Target, the DUF4254 domain-containing protein from Nocardia cyriacigeorgica (possibly one domain of it), numbered sequentially: MPIGDNMLPSADELLSAIRCGRTDGAPLREWAWQLAVLYRDLIVDARERTGIRAGISGIVHDIDSWLAGQLPNTRCGPVKGTESLGSVVARLAEAQVVACWELTRLPAGDDRVHRAWVQLAELRDGYDDLVPVVASGRIDLPRSWRGIDDAEREFNDPDYRNRARRERR

Starting binder, a nanobody, also numbered sequentially along the chain: QVQLVESGGGLVQAGGSLRLSCAASRSAIRVYSIGWYRQAPGKQRELVADISRGGSTNYADSVKGRFTIARDNAKNTAYLQMNSLKPEDTAVYYCNARPAYESGRDLWGQGTQVTVSS

Both the structures of these complexes and the binding outcomes read from them are computed predictions, not measurements.

### Mutant 1: R30K

The R30K mutant is predicted to show weaker binding than the parent, which here is the starting nanobody. R30 sits in the binder's CDR1, where it hydrogen-bonds to the target's Q34, lies against I59 and forms a salt bridge with D62. With lysine, the model settles on no trustworthy placement, so the new contacts can't be read. Lysine keeps the positive charge, so charge alone doesn't account for the drop; its smaller polar head, which can form fewer hydrogen bonds than arginine's, may. The parent stays as it was.

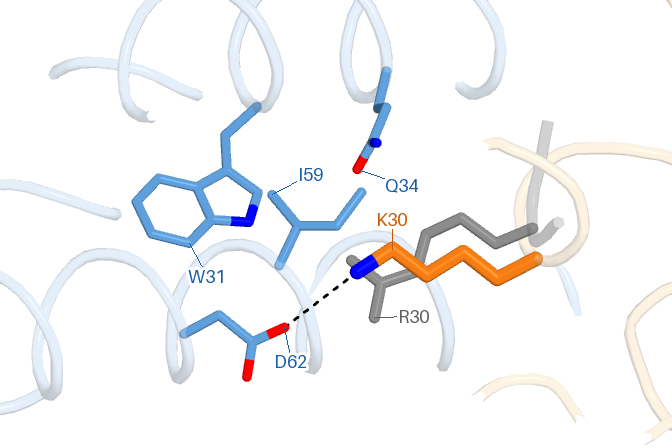
Binder mutation R30K near target residues W31, Q34, I59 and D62, with the old side chain in gray, the new one in orange and the target in blue. Dashes in these pictures mark polar contacts in a single prediction; the description keeps to bonds found in a majority of the models.

### Mutant 2: G55I + S56R

For the G55I + S56R mutant, the predicted affinity flag against the parent reads down. Both residues are in the binder's CDR2. G55 has no lasting contact with the target, while S56 hydrogen-bonds to E48, in a target loop, and rests against it. Neither replacement has a reliable modeled position. Arginine's charge should suit E48, so the inference leans towards size: two small residues become two large ones. The mutations come together, so neither can be blamed alone. The parent is unchanged.

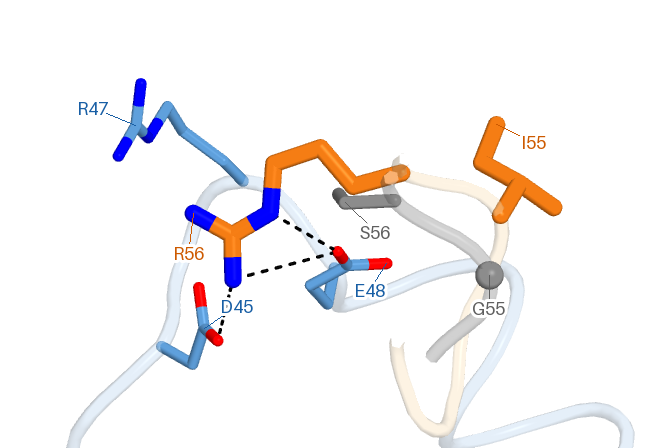
Binder mutations G55I and S56R near target residues D45, R47 and E48.

### Mutant 3: R53N + G54N

The predicted affinity of the R53N + G54N mutant, set against the parent, comes out behind. In the parent, R53 in CDR2 forms a salt bridge with the target's D41, and neighboring G54 only grazes E48, G51 and I52. The mutant's own placement is too uncertain to give new contacts. Asparagine is polar but uncharged, so losing the attraction to D41 is a likely reason, though the pair doesn't show how much G54N contributes. Neither mutation is carried forward.

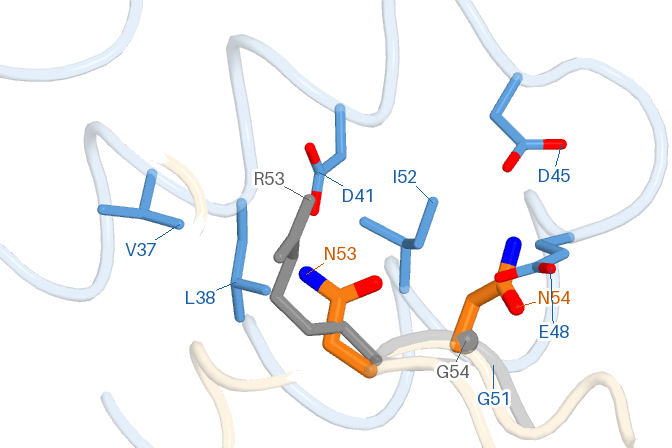
Binder mutations R53N and G54N, laid onto the earlier design's pose, near target residues V37, L38, D41, D45, E48, G51 and I52.

### Mutant 4: G55R

The G55R mutant is predicted to show weaker binding than the parent. This mutation tests position 55 of CDR2 on its own. The glycine makes no steady contact with the target, so there is no direct interaction to lose, and the arginine has no dependable modeled position from which to read a new one. Going from no side chain to a long, charged one may simply be too large a change here, but the contacts don't settle the matter. Glycine stays in the parent.

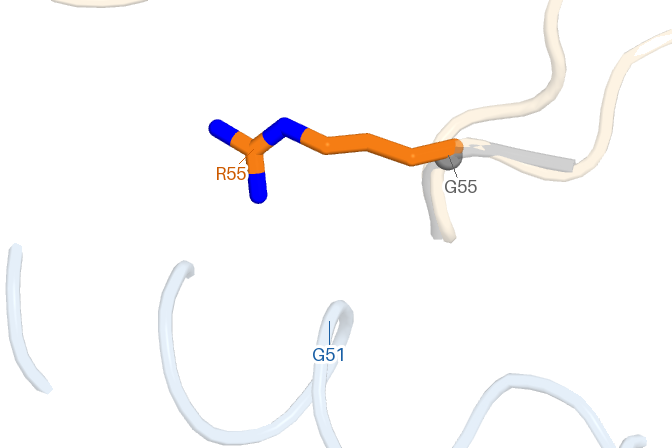
Binder mutation G55R, laid onto the earlier design's pose, near target residue G51.

### Mutant 5: R53Y

Against the parent, the R53Y mutant is flagged down in predicted affinity. Only R53 changes this time, and what it offers in the parent is the salt bridge with D41 on a target helix. Tyrosine is large and can hydrogen-bond, but it carries no positive charge. Its placement isn't firm enough to say what it touches instead. The likeliest reading is that size and polarity don't make up for the missing charge opposite D41. The parent keeps R53.

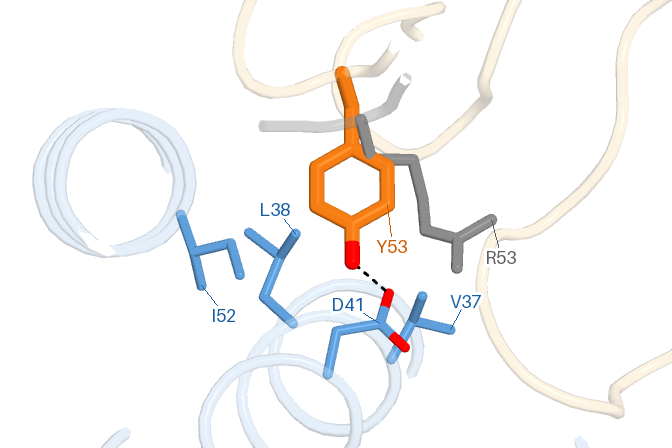
Binder mutation R53Y near target residues V37, L38, D41 and I52.

### Mutant 6: A100W

Set against the parent, the A100W mutant comes out behind in predicted affinity. A100 is in the binder's CDR3, next to Y101, which lies against the target's V37. The alanine itself has no lasting target contact. Tryptophan could in principle add a broad nonpolar surface, yet the model finds no convincing position for it. An inference from size is that so bulky a ring system doesn't fit easily at this point. Alanine remains in the parent.

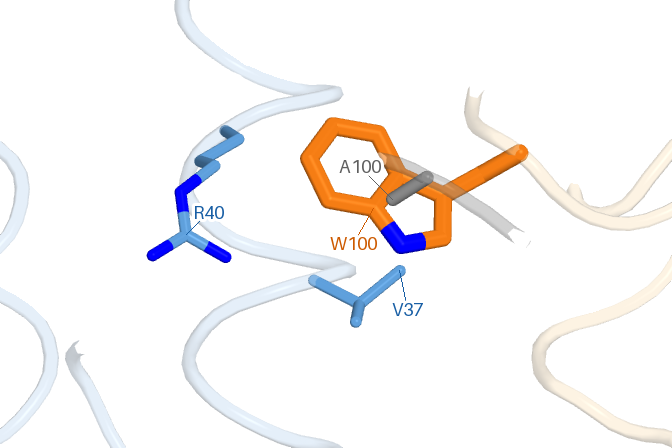
Binder mutation A100W near target residues V37 and R40.

### Mutant 7: G54S

The G54S mutant is predicted to show much stronger binding than the parent. In CDR2, G54 only grazes E48, G51 and I52. As serine, the residue makes a hydrogen bond to E48 through its backbone, not its new side chain. Nearby, R53 now lies against D41 and adds a backbone hydrogen bond to E48, and R26 in CDR1 gains one to Q34. Serine is small and polar, which plausibly lets the loop sit this close to the target. G54S is carried forward, and the mutant becomes the parent.

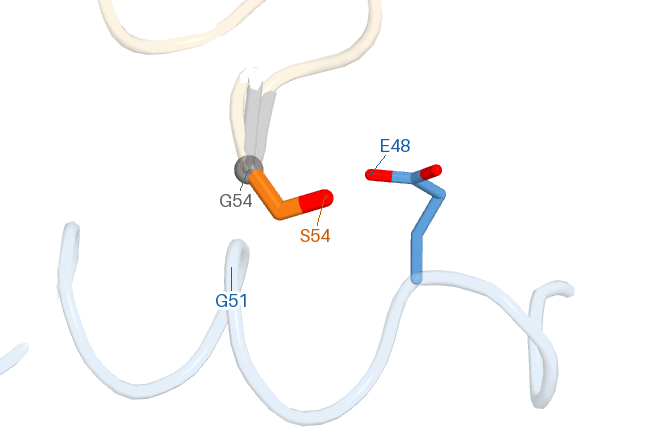
Binder mutation G54S, with the old binder laid onto the new pose, near target residues E48 and G51.

### Mutant 8: V31I + A100V

For the V31I + A100V mutant, the predicted affinity flag against the parent reads up. V31, in CDR1, packs against the target's Q34, V37 and L38; I31 keeps all three and adds W33. In CDR3, A100 makes a backbone hydrogen bond to D41 and touches D45; V100 keeps only the D45 contact. Elsewhere, R53 gains a salt bridge with E48. Isoleucine's extra nonpolar bulk suits W33, a reasonable partial explanation, but the two mutations aren't separated, so neither earns the credit alone. Both enter the parent.

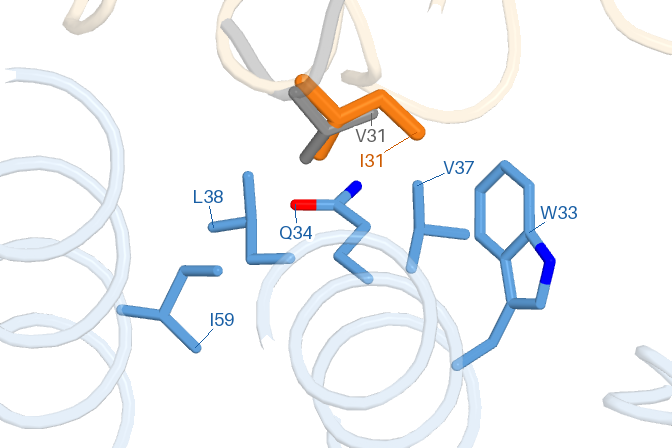
Binder mutation V31I, from the V31I + A100V mutant, near target residues W33, Q34, V37, L38 and I59.

### Mutant 9: R53H

The predicted affinity of the R53H mutant, set against the parent, comes out far behind. By now R53 has salt bridges with D41, D45 and E48, lies against D41 and I52, and makes a backbone hydrogen bond to E48. Histidine's own contacts can't be read, because its modeled placement isn't reliable. Histidine is mostly uncharged at neutral pH, so it probably answers this acidic cluster poorly. The parent retains arginine.

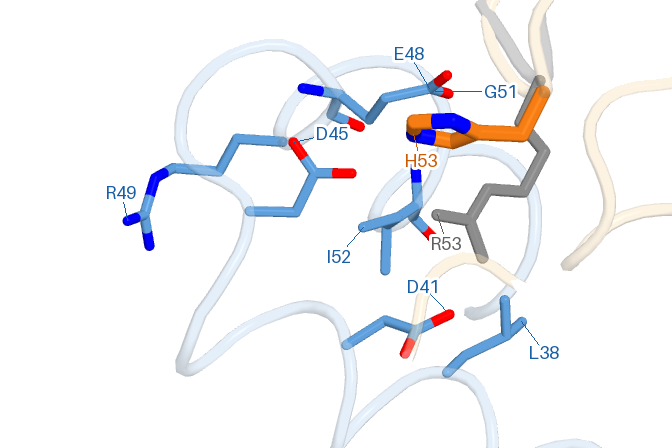
Binder mutation R53H, laid onto the earlier design's pose, near target residues L38, D41, D45, E48, R49, G51 and I52.

### Mutant 10: S103G

The S103G mutant is predicted to show much weaker binding than the parent. S103 lies in CDR3, just after Y101 and E102, and has no steady contact with the target. The glycine mutant has no trustworthy placement either, so there is no before-and-after comparison to make. The contacts don't explain this large predicted loss. The mutation is dropped.

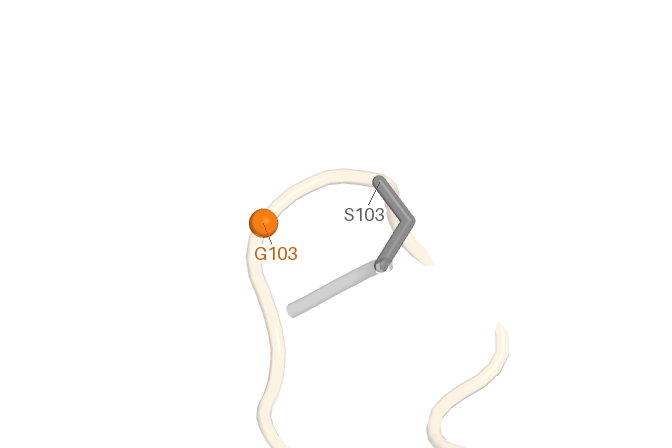
Binder mutation S103G, laid onto the earlier design's pose, with no target residue close enough to be drawn.

### Mutant 11: A28D

Against the parent, the A28D mutant is flagged far down in predicted affinity. A28 is a CDR1 residue that packs against the target's W33. No dependable position emerges for the aspartate. A plausible reason is polarity: the mutation puts a negative charge where a small nonpolar side chain had met a largely nonpolar aromatic ring. The parent keeps alanine.

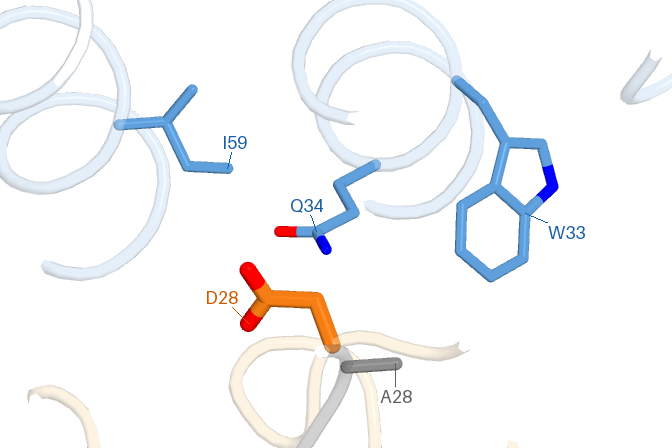
Binder mutation A28D, laid onto the earlier design's pose, near target residues W33, Q34 and I59.

### Mutant 12: V100Y

Set against the parent, the V100Y mutant comes out far behind in predicted affinity. Here the new contacts are readable. V100 touches D45; Y100 touches both D45 and V44, so the mutated position itself gains a neighbor. The losses are elsewhere: V2, in the framework, no longer packs against W33, and R53 gives up its salt bridge with E48. Tyrosine's larger ring may be accommodated at the expense of those contacts. Valine stays.

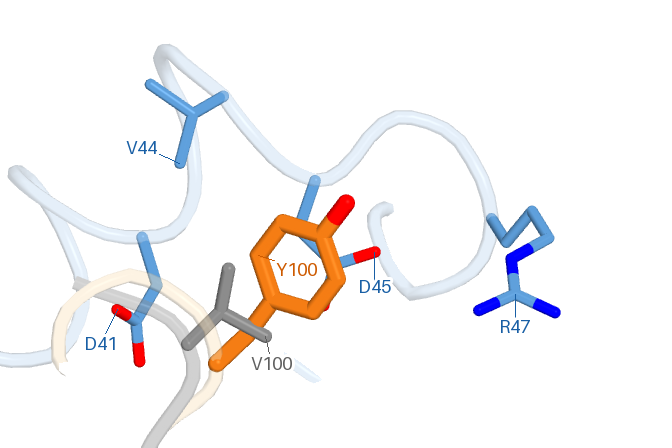
Binder mutation V100Y near target residues D41, V44, D45 and R47.

### Mutant 13: P99S

The P99S mutant is predicted to show much stronger binding than the parent. P99, in CDR3, makes only slight contact with the target's V37 and D41, and S99 does no more. The visible gains belong to other residues: R30 hydrogen-bonds to Q34, and V100 packs against V44. These fit a better-seated binder, but the contacts don't show how serine brings them about. P99S joins the parent.

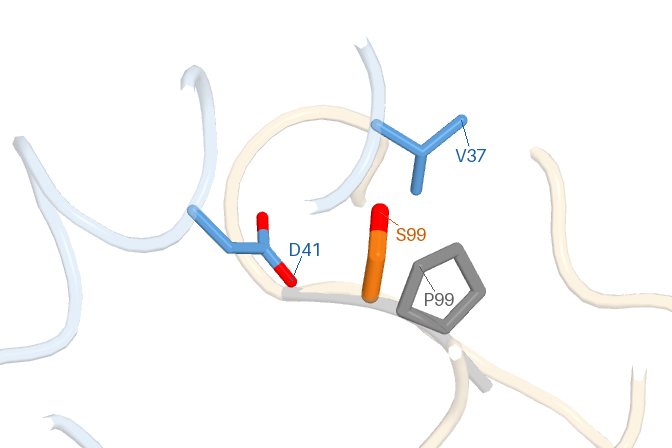
Binder mutation P99S near target residues V37 and D41.

### Mutant 14: R105P

For the R105P mutant, the predicted affinity flag against the parent reads far down. Position 105, late in CDR3, has no steady target contact as arginine or as proline. What disappears is elsewhere in the interface: R26 loses its salt bridge with E30 and its packing against W33, and V2 leaves W33 too. Losing the charge pair with E30 is consistent with the drop, though how position 105 affects it is unclear. The parent keeps R105.

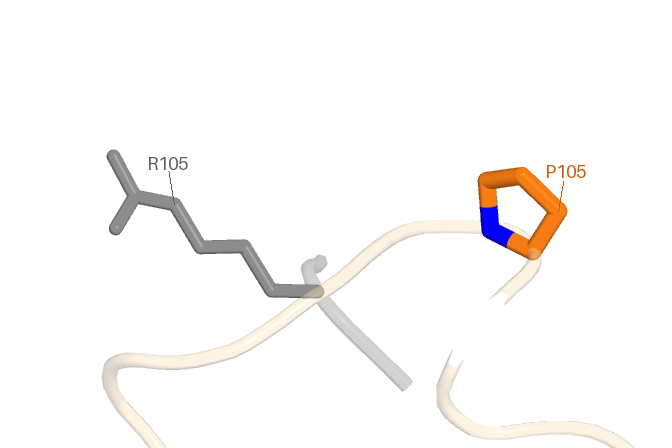
Binder mutation R105P, with the old binder laid onto the new pose and no target residue close enough to be drawn.

### Mutant 15: S54Y

The predicted affinity of the S54Y mutant, set against the parent, comes out far behind. S54 makes two hydrogen bonds in the parent, one from its backbone to E48 and one from its side chain to the backbone of G51. Tyrosine also carries a hydroxyl, but its modeled position is too uncertain to show whether either bond survives. Since a polar group is still there, the much greater size is the likelier problem. Serine stays.

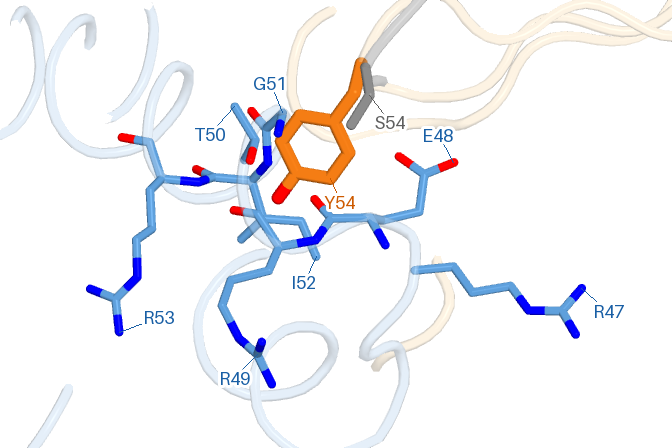
Binder mutation S54Y, laid onto the earlier design's pose, near target residues R47, E48, R49, T50, G51, I52 and R53.

### The best design

The best design carries G54S, V31I, A100V and P99S, and its predicted affinity is far above the starting nanobody's: QVQLVESGGGLVQAGGSLRLSCAASRSAIRIYSIGWYRQAPGKQRELVADISRSGSTNYADSVKGRFTIARDNAKNTAYLQMNSLKPEDTAVYYCNARSVYESGRDLWGQGTQVTVSS

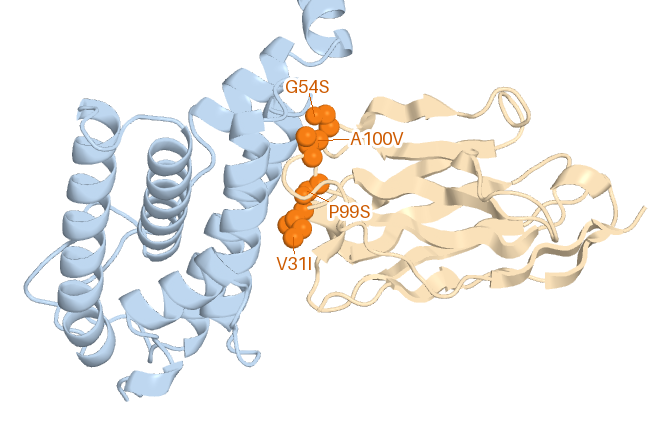
The whole final complex, with the target in pale blue, the binder in pale orange and the side chains that differ from the start as orange spheres.

### What this target wants from a binder

The predictions favor a binder that answers the target's acidic residues with arginine. R53 is the clearest case: it faces D41, D45 and E48, and asparagine (alongside G54N), tyrosine and histidine all fare worse there. R30 bridges D62, and even lysine falls short. R26 pairs with E30 but is never varied, nor are E102, which pairs with the target's R40, and Y101, which packs around V44 and W101.

Around W33, V37 and L38, the predictions favor nonpolar side chains. Isoleucine appears to suit position 31, though its benefit is only seen together with A100V, and position 28 is best kept free of a negative charge. Position 100 appears to want a modest nonpolar residue: valine is in the best design, while tryptophan and tyrosine both lose ground.

Near E48 and G51, small is the safer choice. Serine is strongly favored at 54 and tyrosine strongly disfavored; asparagine there is tested only alongside R53N. Glycine is best left at 55, where arginine alone does worse. S56 hydrogen-bonds to E48 in the starting design, but its replacement is tested only together with G55I.

Finally, a residue that doesn't touch the target isn't free to change. S103G and R105P are both predicted to be costly, while P99S is predicted to help with hardly any contact of its own.